# Reading a nanobody interface on a BRO-N domain-containing protein

Let's begin with a leucine. It sits on a strand of our target, a bacterial BRO-N domain-containing protein, and offers a binder two kinds of chemistry at once: a greasy side chain and a backbone available for hydrogen bonding. Nearby are a loop carrying glutamates and a stretch of helix. Our binder is a nanobody, which we change one substitution at a time, comparing each mutant with the best design so far, the reference. Every structure and outcome here is computed, and none comes from a binding measurement.

The target sequence: MSNLSVVHQQEVLGRSFKVYGTVDEPLFLAKDVAEWIGHTNLTVMMRMVEEEDKVLNNVSTLGGEQISTFITEDGIYEVLMQSRKPIAKQWKKEVKKILKNIRLNGGHVQIDREEES

The starting nanobody: QVQLVESGGGMVQPGGSLRLSCAASGFPISRTWMSWVRRAPGKGPEWVSTISRSGGTTSYADSVKGRFTISRDNAKNTLYLQMNSLKPEDTALYYCATLNVDRGTDEPHWGQGTQVTVSS

Folding the sequences together gives this model.
Amino acid sequence: MSNLSVVHQQEVLGRSFKVYGTVDEPLFLAKDVAEWIGHTNLTVMMRMVEEEDKVLNNVSTLGGEQISTFITEDGIYEVLMQSRKPIAKQWKKEVKKILKNIRLNGGHVQIDREEES
Amino acid sequence: QVQLVESGGGMVQPGGSLRLSCAASGFPISRTWMSWVRRAPGKGPEWVSTISRSGGTTSYADSVKGRFTISRDNAKNTLYLQMNSLKPEDTALYYCATLNVDRGTDEPHWGQGTQVTVSS
């Protein structure tokens, strides 16, 4: 396995939502989280994340493999809870719903599921 | 002060084995995910492996999967990389890494690295 497995992917609020790692230890690409809420300064956003919630790993991109920073589930909730960006509350609701659902279903992915609202 | 010191590198023939160690000081590794990264001559950094705080989750680059094993001993504050079936393409400077043992930065902390040279 050349990098973290994507265990779930869908579109959420007009953005690509990718969950890496495993169902039990999901990881999120830090720059994706910043894009979700329109945070313009990744360094400032990451100050909200505790050291235990930051993870180095590999991600495949169109330009090849890159070492990137990932955030644990606890870390993204802290970012979304502390964010003053209006959309952060909506993202928090969506992420909680999606992660709960994939855990109930063992992490299987169906892109374009219509039942989740 | 936060410090990471890698050791255990050396020269080995193809098919050989080495065990790398990373001694951490100034912070408990038990609170952080730890990684190994390598840099071959003339190339950028290449991620090798990552291990969760408890060691329960591990991941590996495809190029090393099945040959390398990451582990940690939190009581000794030490990270390890067991490298088996070494190939010439594994030749690189190997670093252990962690993110942000100092609140307020998201830059990786690296050690000085330990050289691994695989040649016939």

Numbering runs sequentially along each chain, without an antibody scheme, which makes our leucine L56. In the starting model, nanobody residues S35 and T50 hydrogen-bond to its backbone, while L99 and P108 of CDR3 rest against it. The nanobody's W33 lies over target V55 and T72, and framework residues V37, P45 and W47 gather around target I67.

## T57H

We start in CDR2 with T57H, and predicted affinity falls. The threonine hydrogen-bonds to target E25. With histidine, the model cannot place the nanobody reliably, so we have no new contacts to inspect. Perhaps the larger ring cannot reproduce the geometry of a short hydroxyl. We keep the starting design.

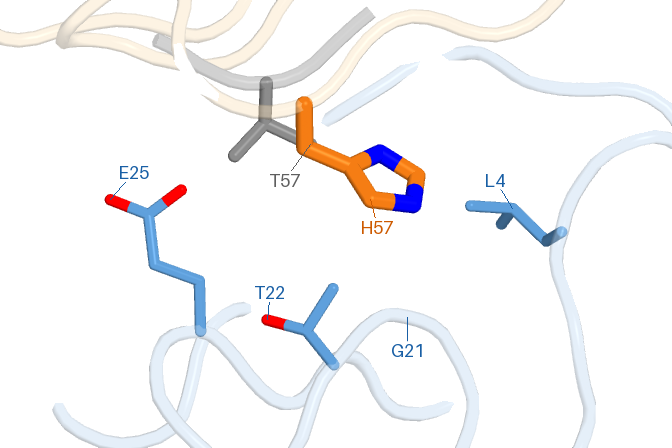
T57H near target L4, T22 and E25, with the old side chain in gray, the new one in orange and target residues in blue. Only one of the repeated predictions is pictured each time, with dashes for its possible hydrogen bonds; only those that persist from model to model count as bonds in the text.

## D106F

D106F, in CDR3, is predicted to be deleterious. The aspartate lies against target M46, and a methionine might seem a natural partner for an aromatic ring. Yet this mutant yields no trustworthy arrangement of the complex, so contacts cannot tell us why it suffers. The aspartate stays.

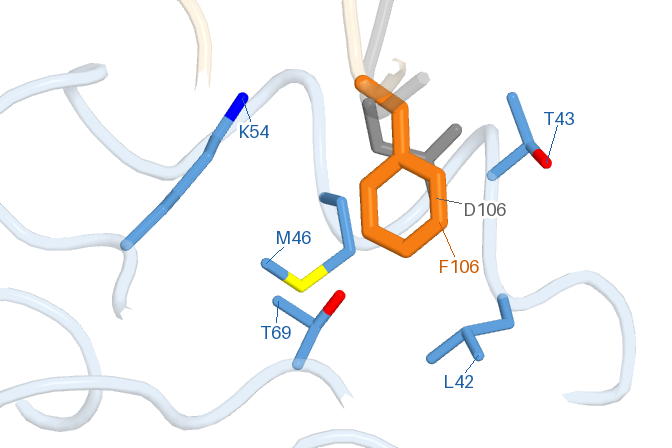
D106F beside target L42, T43, M46, K54 and T69.

## T32R

With T32R, in CDR1, the modelled interface improves. Threonine simply leans on target E51; arginine keeps that contact and adds a salt bridge. Pairing a long, positive side chain with this acidic loop plausibly outweighs the loss of a hydrogen bond from framework D62 to the backbone of target M1. This mutant becomes the reference.

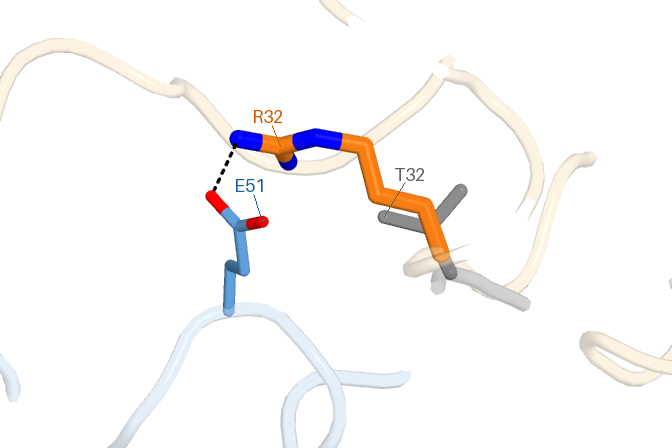
T32R shown with target E51.

## R31S

Next door in CDR1, R31S makes the nanobody less likely to bind, by the model. In the reference, this arginine forms salt bridges with target E51 and E52, whereas serine only grazes E52. Framework D62 also loses touch with target S2. A short, neutral side chain probably lacks both the reach and the charge for these glutamates, and we retain R31.

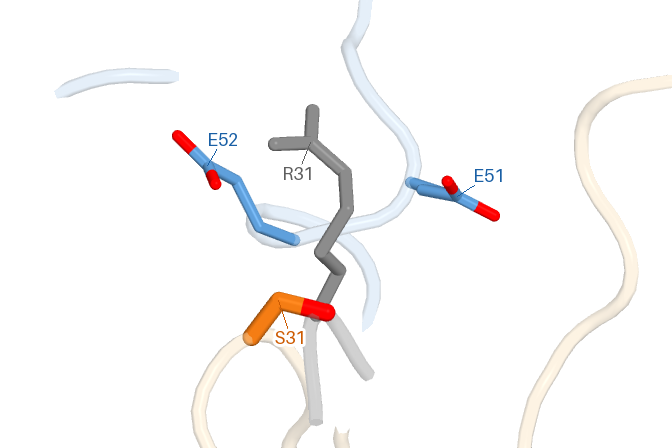
R31S alongside target E51 and E52.

## D106F with R32 in place

On the reference carrying R32, D106F lowers predicted affinity. This time we can compare contacts. Aspartate hydrogen-bonds to target T43 and touches both T43 and M46. Phenylalanine gives up the bond and spreads across target L42, T43, M46 and T69.

Elsewhere, nanobody S59 gains contact with target N3, but nanobody R53 and D62 part from target E52 and S2, respectively. One reading is that accommodating the ring disturbs the fit at a distance. The reference is unchanged.

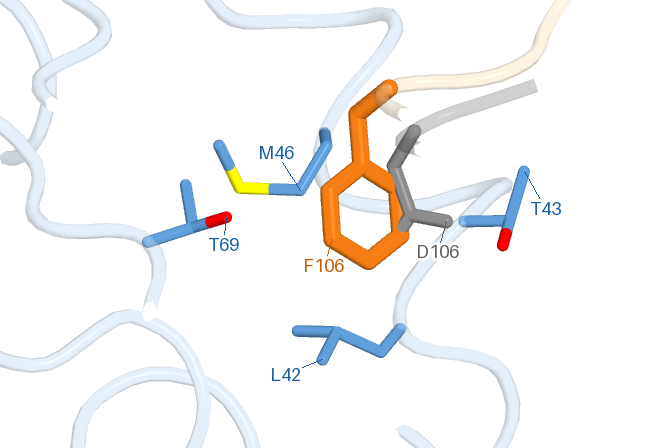
D106F among target L42, T43, M46 and T69.

## G104D

G104D, in CDR3, is predicted to be beneficial. Glycine skims T43 and R47 on the target's helix, and aspartate makes only a glancing contact with R47. Framework D62, meanwhile, loses its contact with target S2. A negative charge near an arginine could help through longer-range attraction, but no salt bridge appears, so that remains a guess. We carry D104 forward with R32.

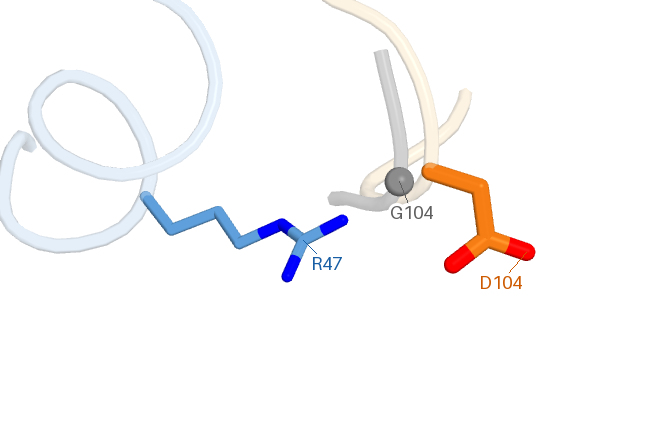
G104D shown with target R47.

## D106F with R32 and D104 in place

When D106F goes into this updated reference, the modelled interface deteriorates. The aspartate's contact and hydrogen bond with target T43 give way to a ring lying across target L42, T43, M46 and T69. Notice that touching more of the target need not make a better design. Aromatic bulk seems poorly suited here in every background tried, and D106 remains.

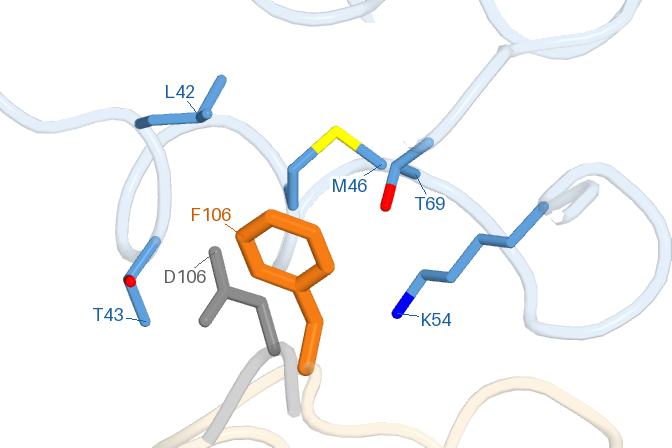
D106F with target L42, T43, M46, K54 and T69 around it.

## N100R

N100R, also in CDR3, is predicted to be harmful. Asparagine sits against target K54 and hydrogen-bonds to it, while arginine merely brushes K54 and E51. You might expect the glutamate to welcome another positive charge, but the lysine is close as well. The likely cost is trading a well-placed polar contact for a loose one, so we keep asparagine.

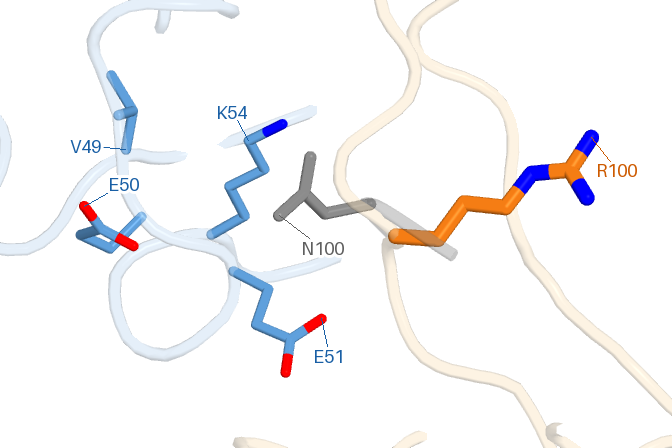
N100R near target V49, E50, E51 and K54.

## N100Q

At the same position, N100Q leaves predicted affinity about where it is. Glutamine preserves both the hydrogen bond and the close contact with target K54. The amide apparently does the same job on a side chain one carbon longer. With no clear gain, the reference keeps N100.

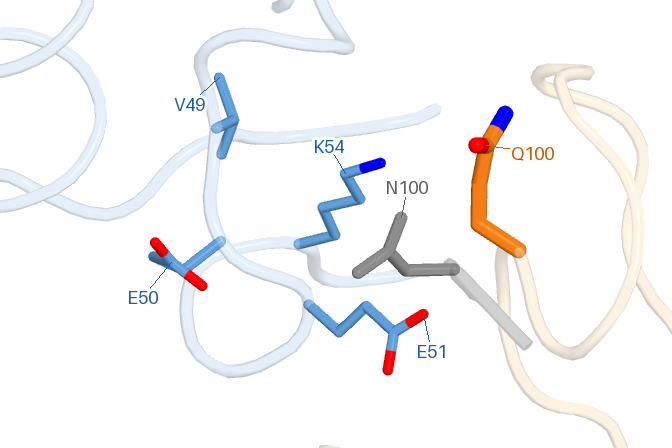
N100Q near target V49, E50, E51 and K54.

## S35T

S35T, in CDR1, is predicted to be neutral. Serine and threonine both nestle against target L56 and hydrogen-bond to its backbone, which suggests there is room for the added methyl group. A salt bridge also appears between nanobody R53 and target E52, without a clear overall benefit. We stay with serine.

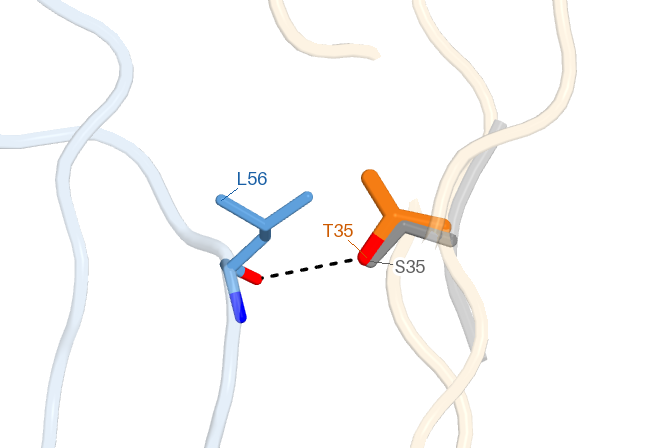
S35T beside target L56.

## T50S

With T50S, in CDR2, predicted affinity falls sharply. Threonine hydrogen-bonds to the backbone of target L56, and for the serine mutant the model finds no dependable way to seat the nanobody. Serine still has a hydroxyl, so what is missing? Threonine's methyl group may hold that hydroxyl in position or support the surrounding side chains, though we have no reliable structure to check. T50 stays.

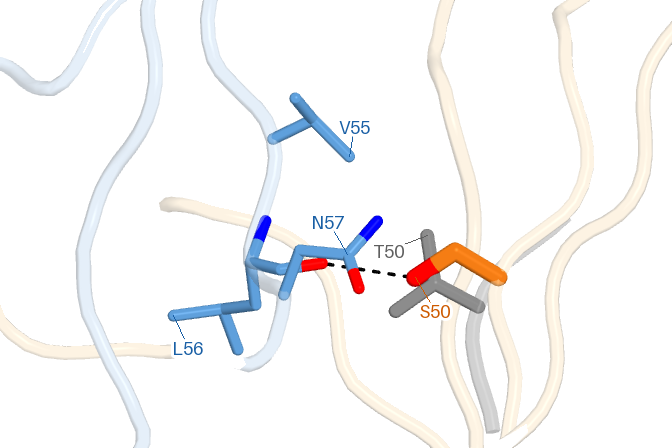
T50S along target V55, L56 and N57.

## N100K

Back in CDR3, the N100K mutant is less likely to bind, by the model. Lysine loses the asparagine's hydrogen bond and contact with target K54 and scarcely reaches target E51. The effects spread: nanobody W33 loses its hydrogen bond to the backbone of target E52, and nanobody S35 no longer rests on target L56. As with arginine, a positive charge seems a poor replacement for the amide. The reference stands.

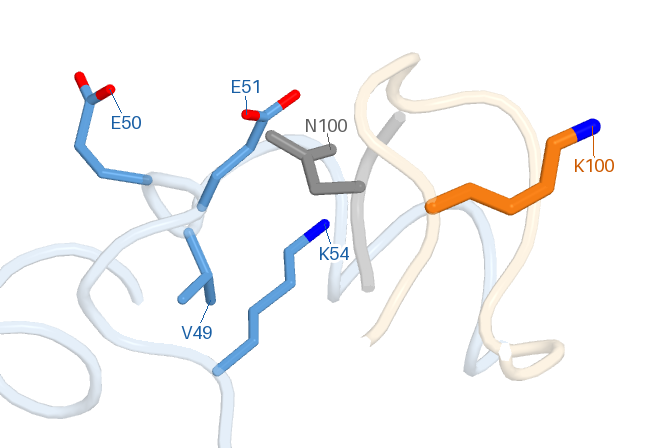
N100K near target V49, E50, E51 and K54.

## D106N

D106N is predicted to be harmless, though it brings no gain. The aspartate's hydrogen bond and contact with target T43 are replaced by a contact with target M46, and nanobody S35 loses its hydrogen bond to the backbone of target L56.

This helps us interpret phenylalanine. If the charge and the T43 bond can both go at little cost, the ring's size or hydrophobicity is the likelier problem. We continue with D106.

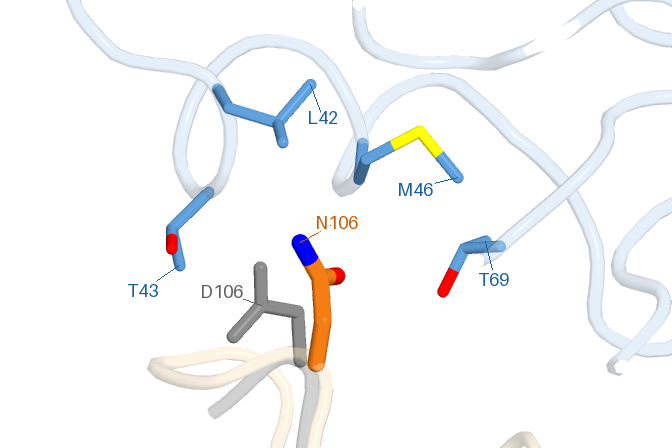
D106N among target L42, T43, M46 and T69.

## R53K

In CDR2, R53K makes little difference to predicted affinity. Arginine and lysine each lie against target E52, so either long, positive side chain appears to suit this edge of the acidic loop. The reference keeps arginine.

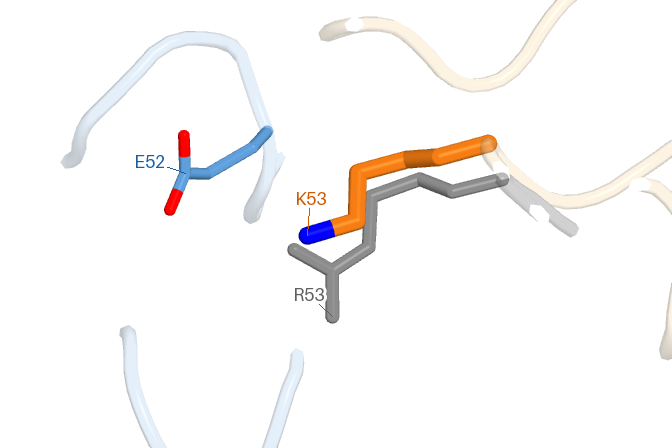
R53K shown with target E52.

## R31V

R31V, in CDR1, is predicted to be deleterious. The arginine's salt bridges to target E51 and E52 disappear, leaving valine in faint contact with E52. Polar serine and hydrophobic valine fall short in the same way, which points to the charge and length that both lack. R31 is retained.

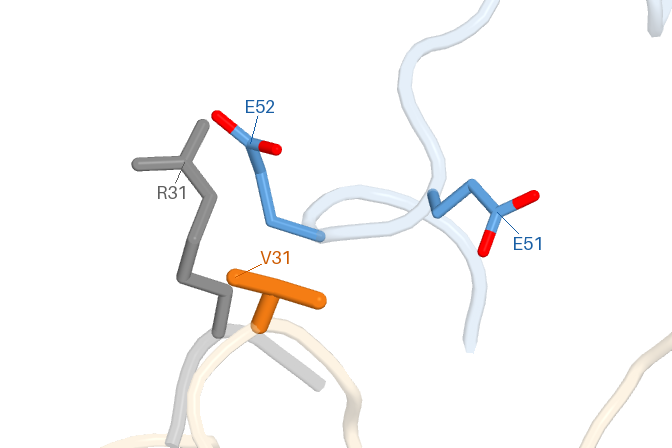
R31V alongside target E51 and E52.

## N100L

The modelled interface deteriorates with N100L. Leucine settles against target E51 and gives up the asparagine's contact and hydrogen bond with target K54. Its CDR3 neighbour V101 now meets E51 too, hydrogen-bonding through its own backbone.

Against those gains, nanobody W33 loses its bond to the backbone of target E52, and nanobody S35 and R53 lose their snug contacts with target L56 and E52. Of the side chains tried at position 100, only the amides hold on to K54, which probably explains why they fare best. We keep N100.

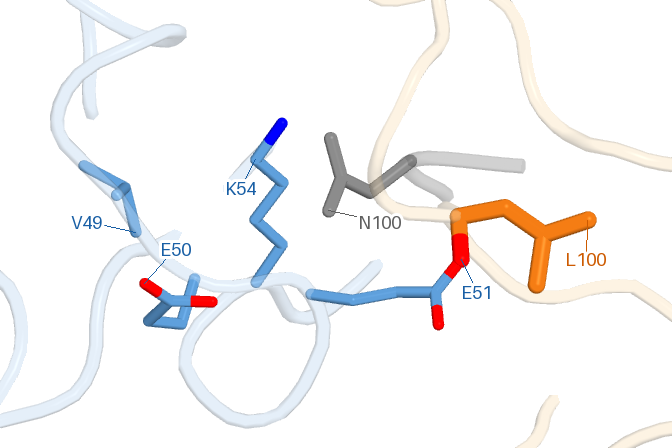
N100L near target V49, E50, E51 and K54.

## W33L

W33L, in CDR1, makes the nanobody far less likely to bind, by the model. Tryptophan covers target V55 and T72 and hydrogen-bonds to the backbone of target E52. The mutant's position on the target is too uncertain to describe. Leucine has neither the broad face of an indole nor its hydrogen-bond donor, and either loss could matter. The tryptophan stays.

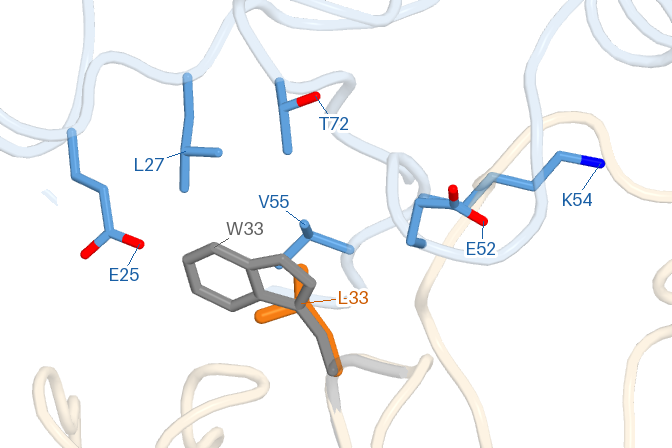
W33L, with the mutant laid onto the earlier design's pose, among target E25, L27, E52, K54, V55 and T72.

## S52N

With S52N, in CDR2, predicted affinity rises. Serine has no consistent contact with the target, and asparagine just reaches target E25. Elsewhere, nanobody R31 now lies against target E51, and framework D62 against target M1. So light a direct contact hardly explains the gain; a subtle shift in how the nanobody sits may contribute. N52 joins the reference.

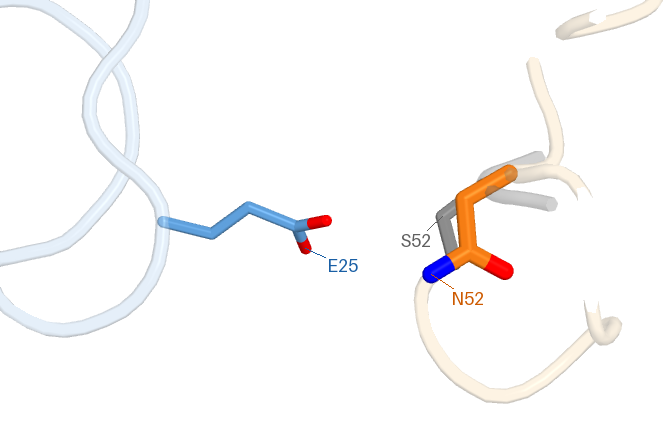
S52N shown with target E25.

## E107G

E107G, in CDR3, is predicted to be neutral. Neither glutamate nor glycine engages the target in any lasting way. Framework K65 gains a contact with target S2, while nanobody R31 and N100 ease away from target E51, and framework D62 from target M1. These shifts seem to matter little overall, and we leave E107 in place.

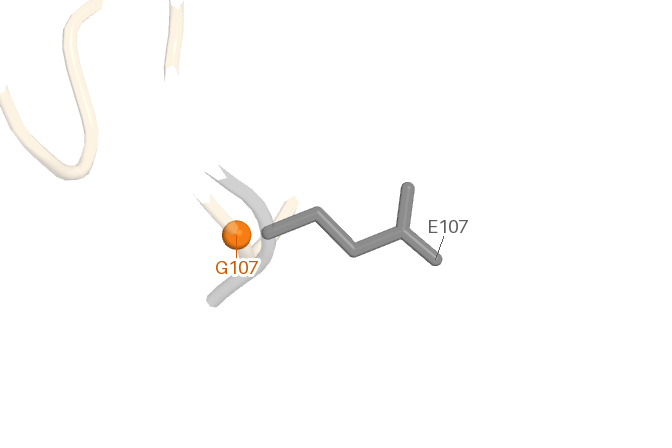
E107G, with no target residue close enough to be drawn.

## T32R, G104D and S52N together

That brings us to the best design overall, which carries T32R, G104D and S52N. By the model it is far more likely to bind than the starting nanobody, although confidence in its predicted interface is only moderate.

The final sequence: QVQLVESGGGMVQPGGSLRLSCAASGFPISRRWMSWVRRAPGKGPEWVSTINRSGGTTSYADSVKGRFTISRDNAKNTLYLQMNSLKPEDTALYYCATLNVDRDTDEPHWGQGTQVTVSS

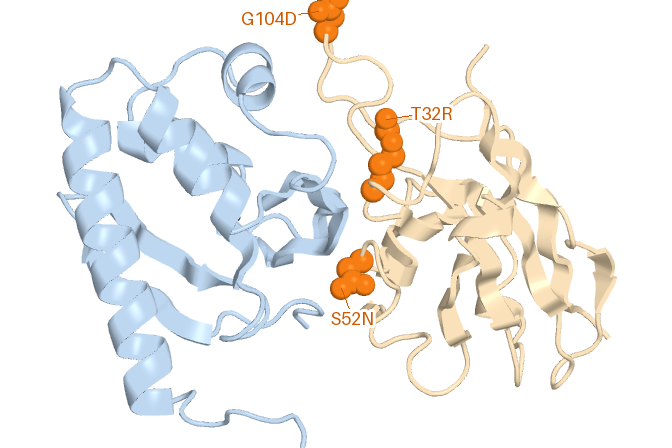
The whole final complex, with the target in pale blue, the nanobody in pale orange and the side chains from T32R, G104D and S52N as orange spheres.

So what does this target want from a binder? Along the strand bearing its L56, the predictions favor tryptophan at nanobody position 33 and threonine at 50, each hydrogen-bonded to target backbone. Position 35 accepts serine or threonine. Nanobody L99 and P108 cover target L56, and framework V37, P45 and W47 surround target I67, though no mutant tests these hydrophobic contacts.

Facing target E51 and E52, the predictions favor long, positive side chains: arginine at 31 and 32, and arginine or lysine at 53. The exact pairing is less certain, since in the final model R32 keeps its salt bridge while R31 touches E51 and makes a backbone hydrogen bond with E52. Beside target K54, position 100 does best with an amide. Near target E25, threonine is preferred at 57 and asparagine at 52. By the target's helix, the preference is for aspartate at 104 and a small polar residue, aspartate or asparagine, at 106.

The changes to avoid in the nanobody, by these same predictions, are a short neutral residue at 31, histidine at 57, a positive charge or leucine at 100, phenylalanine at 106 and, above all, trimming W33 to leucine or T50 to serine.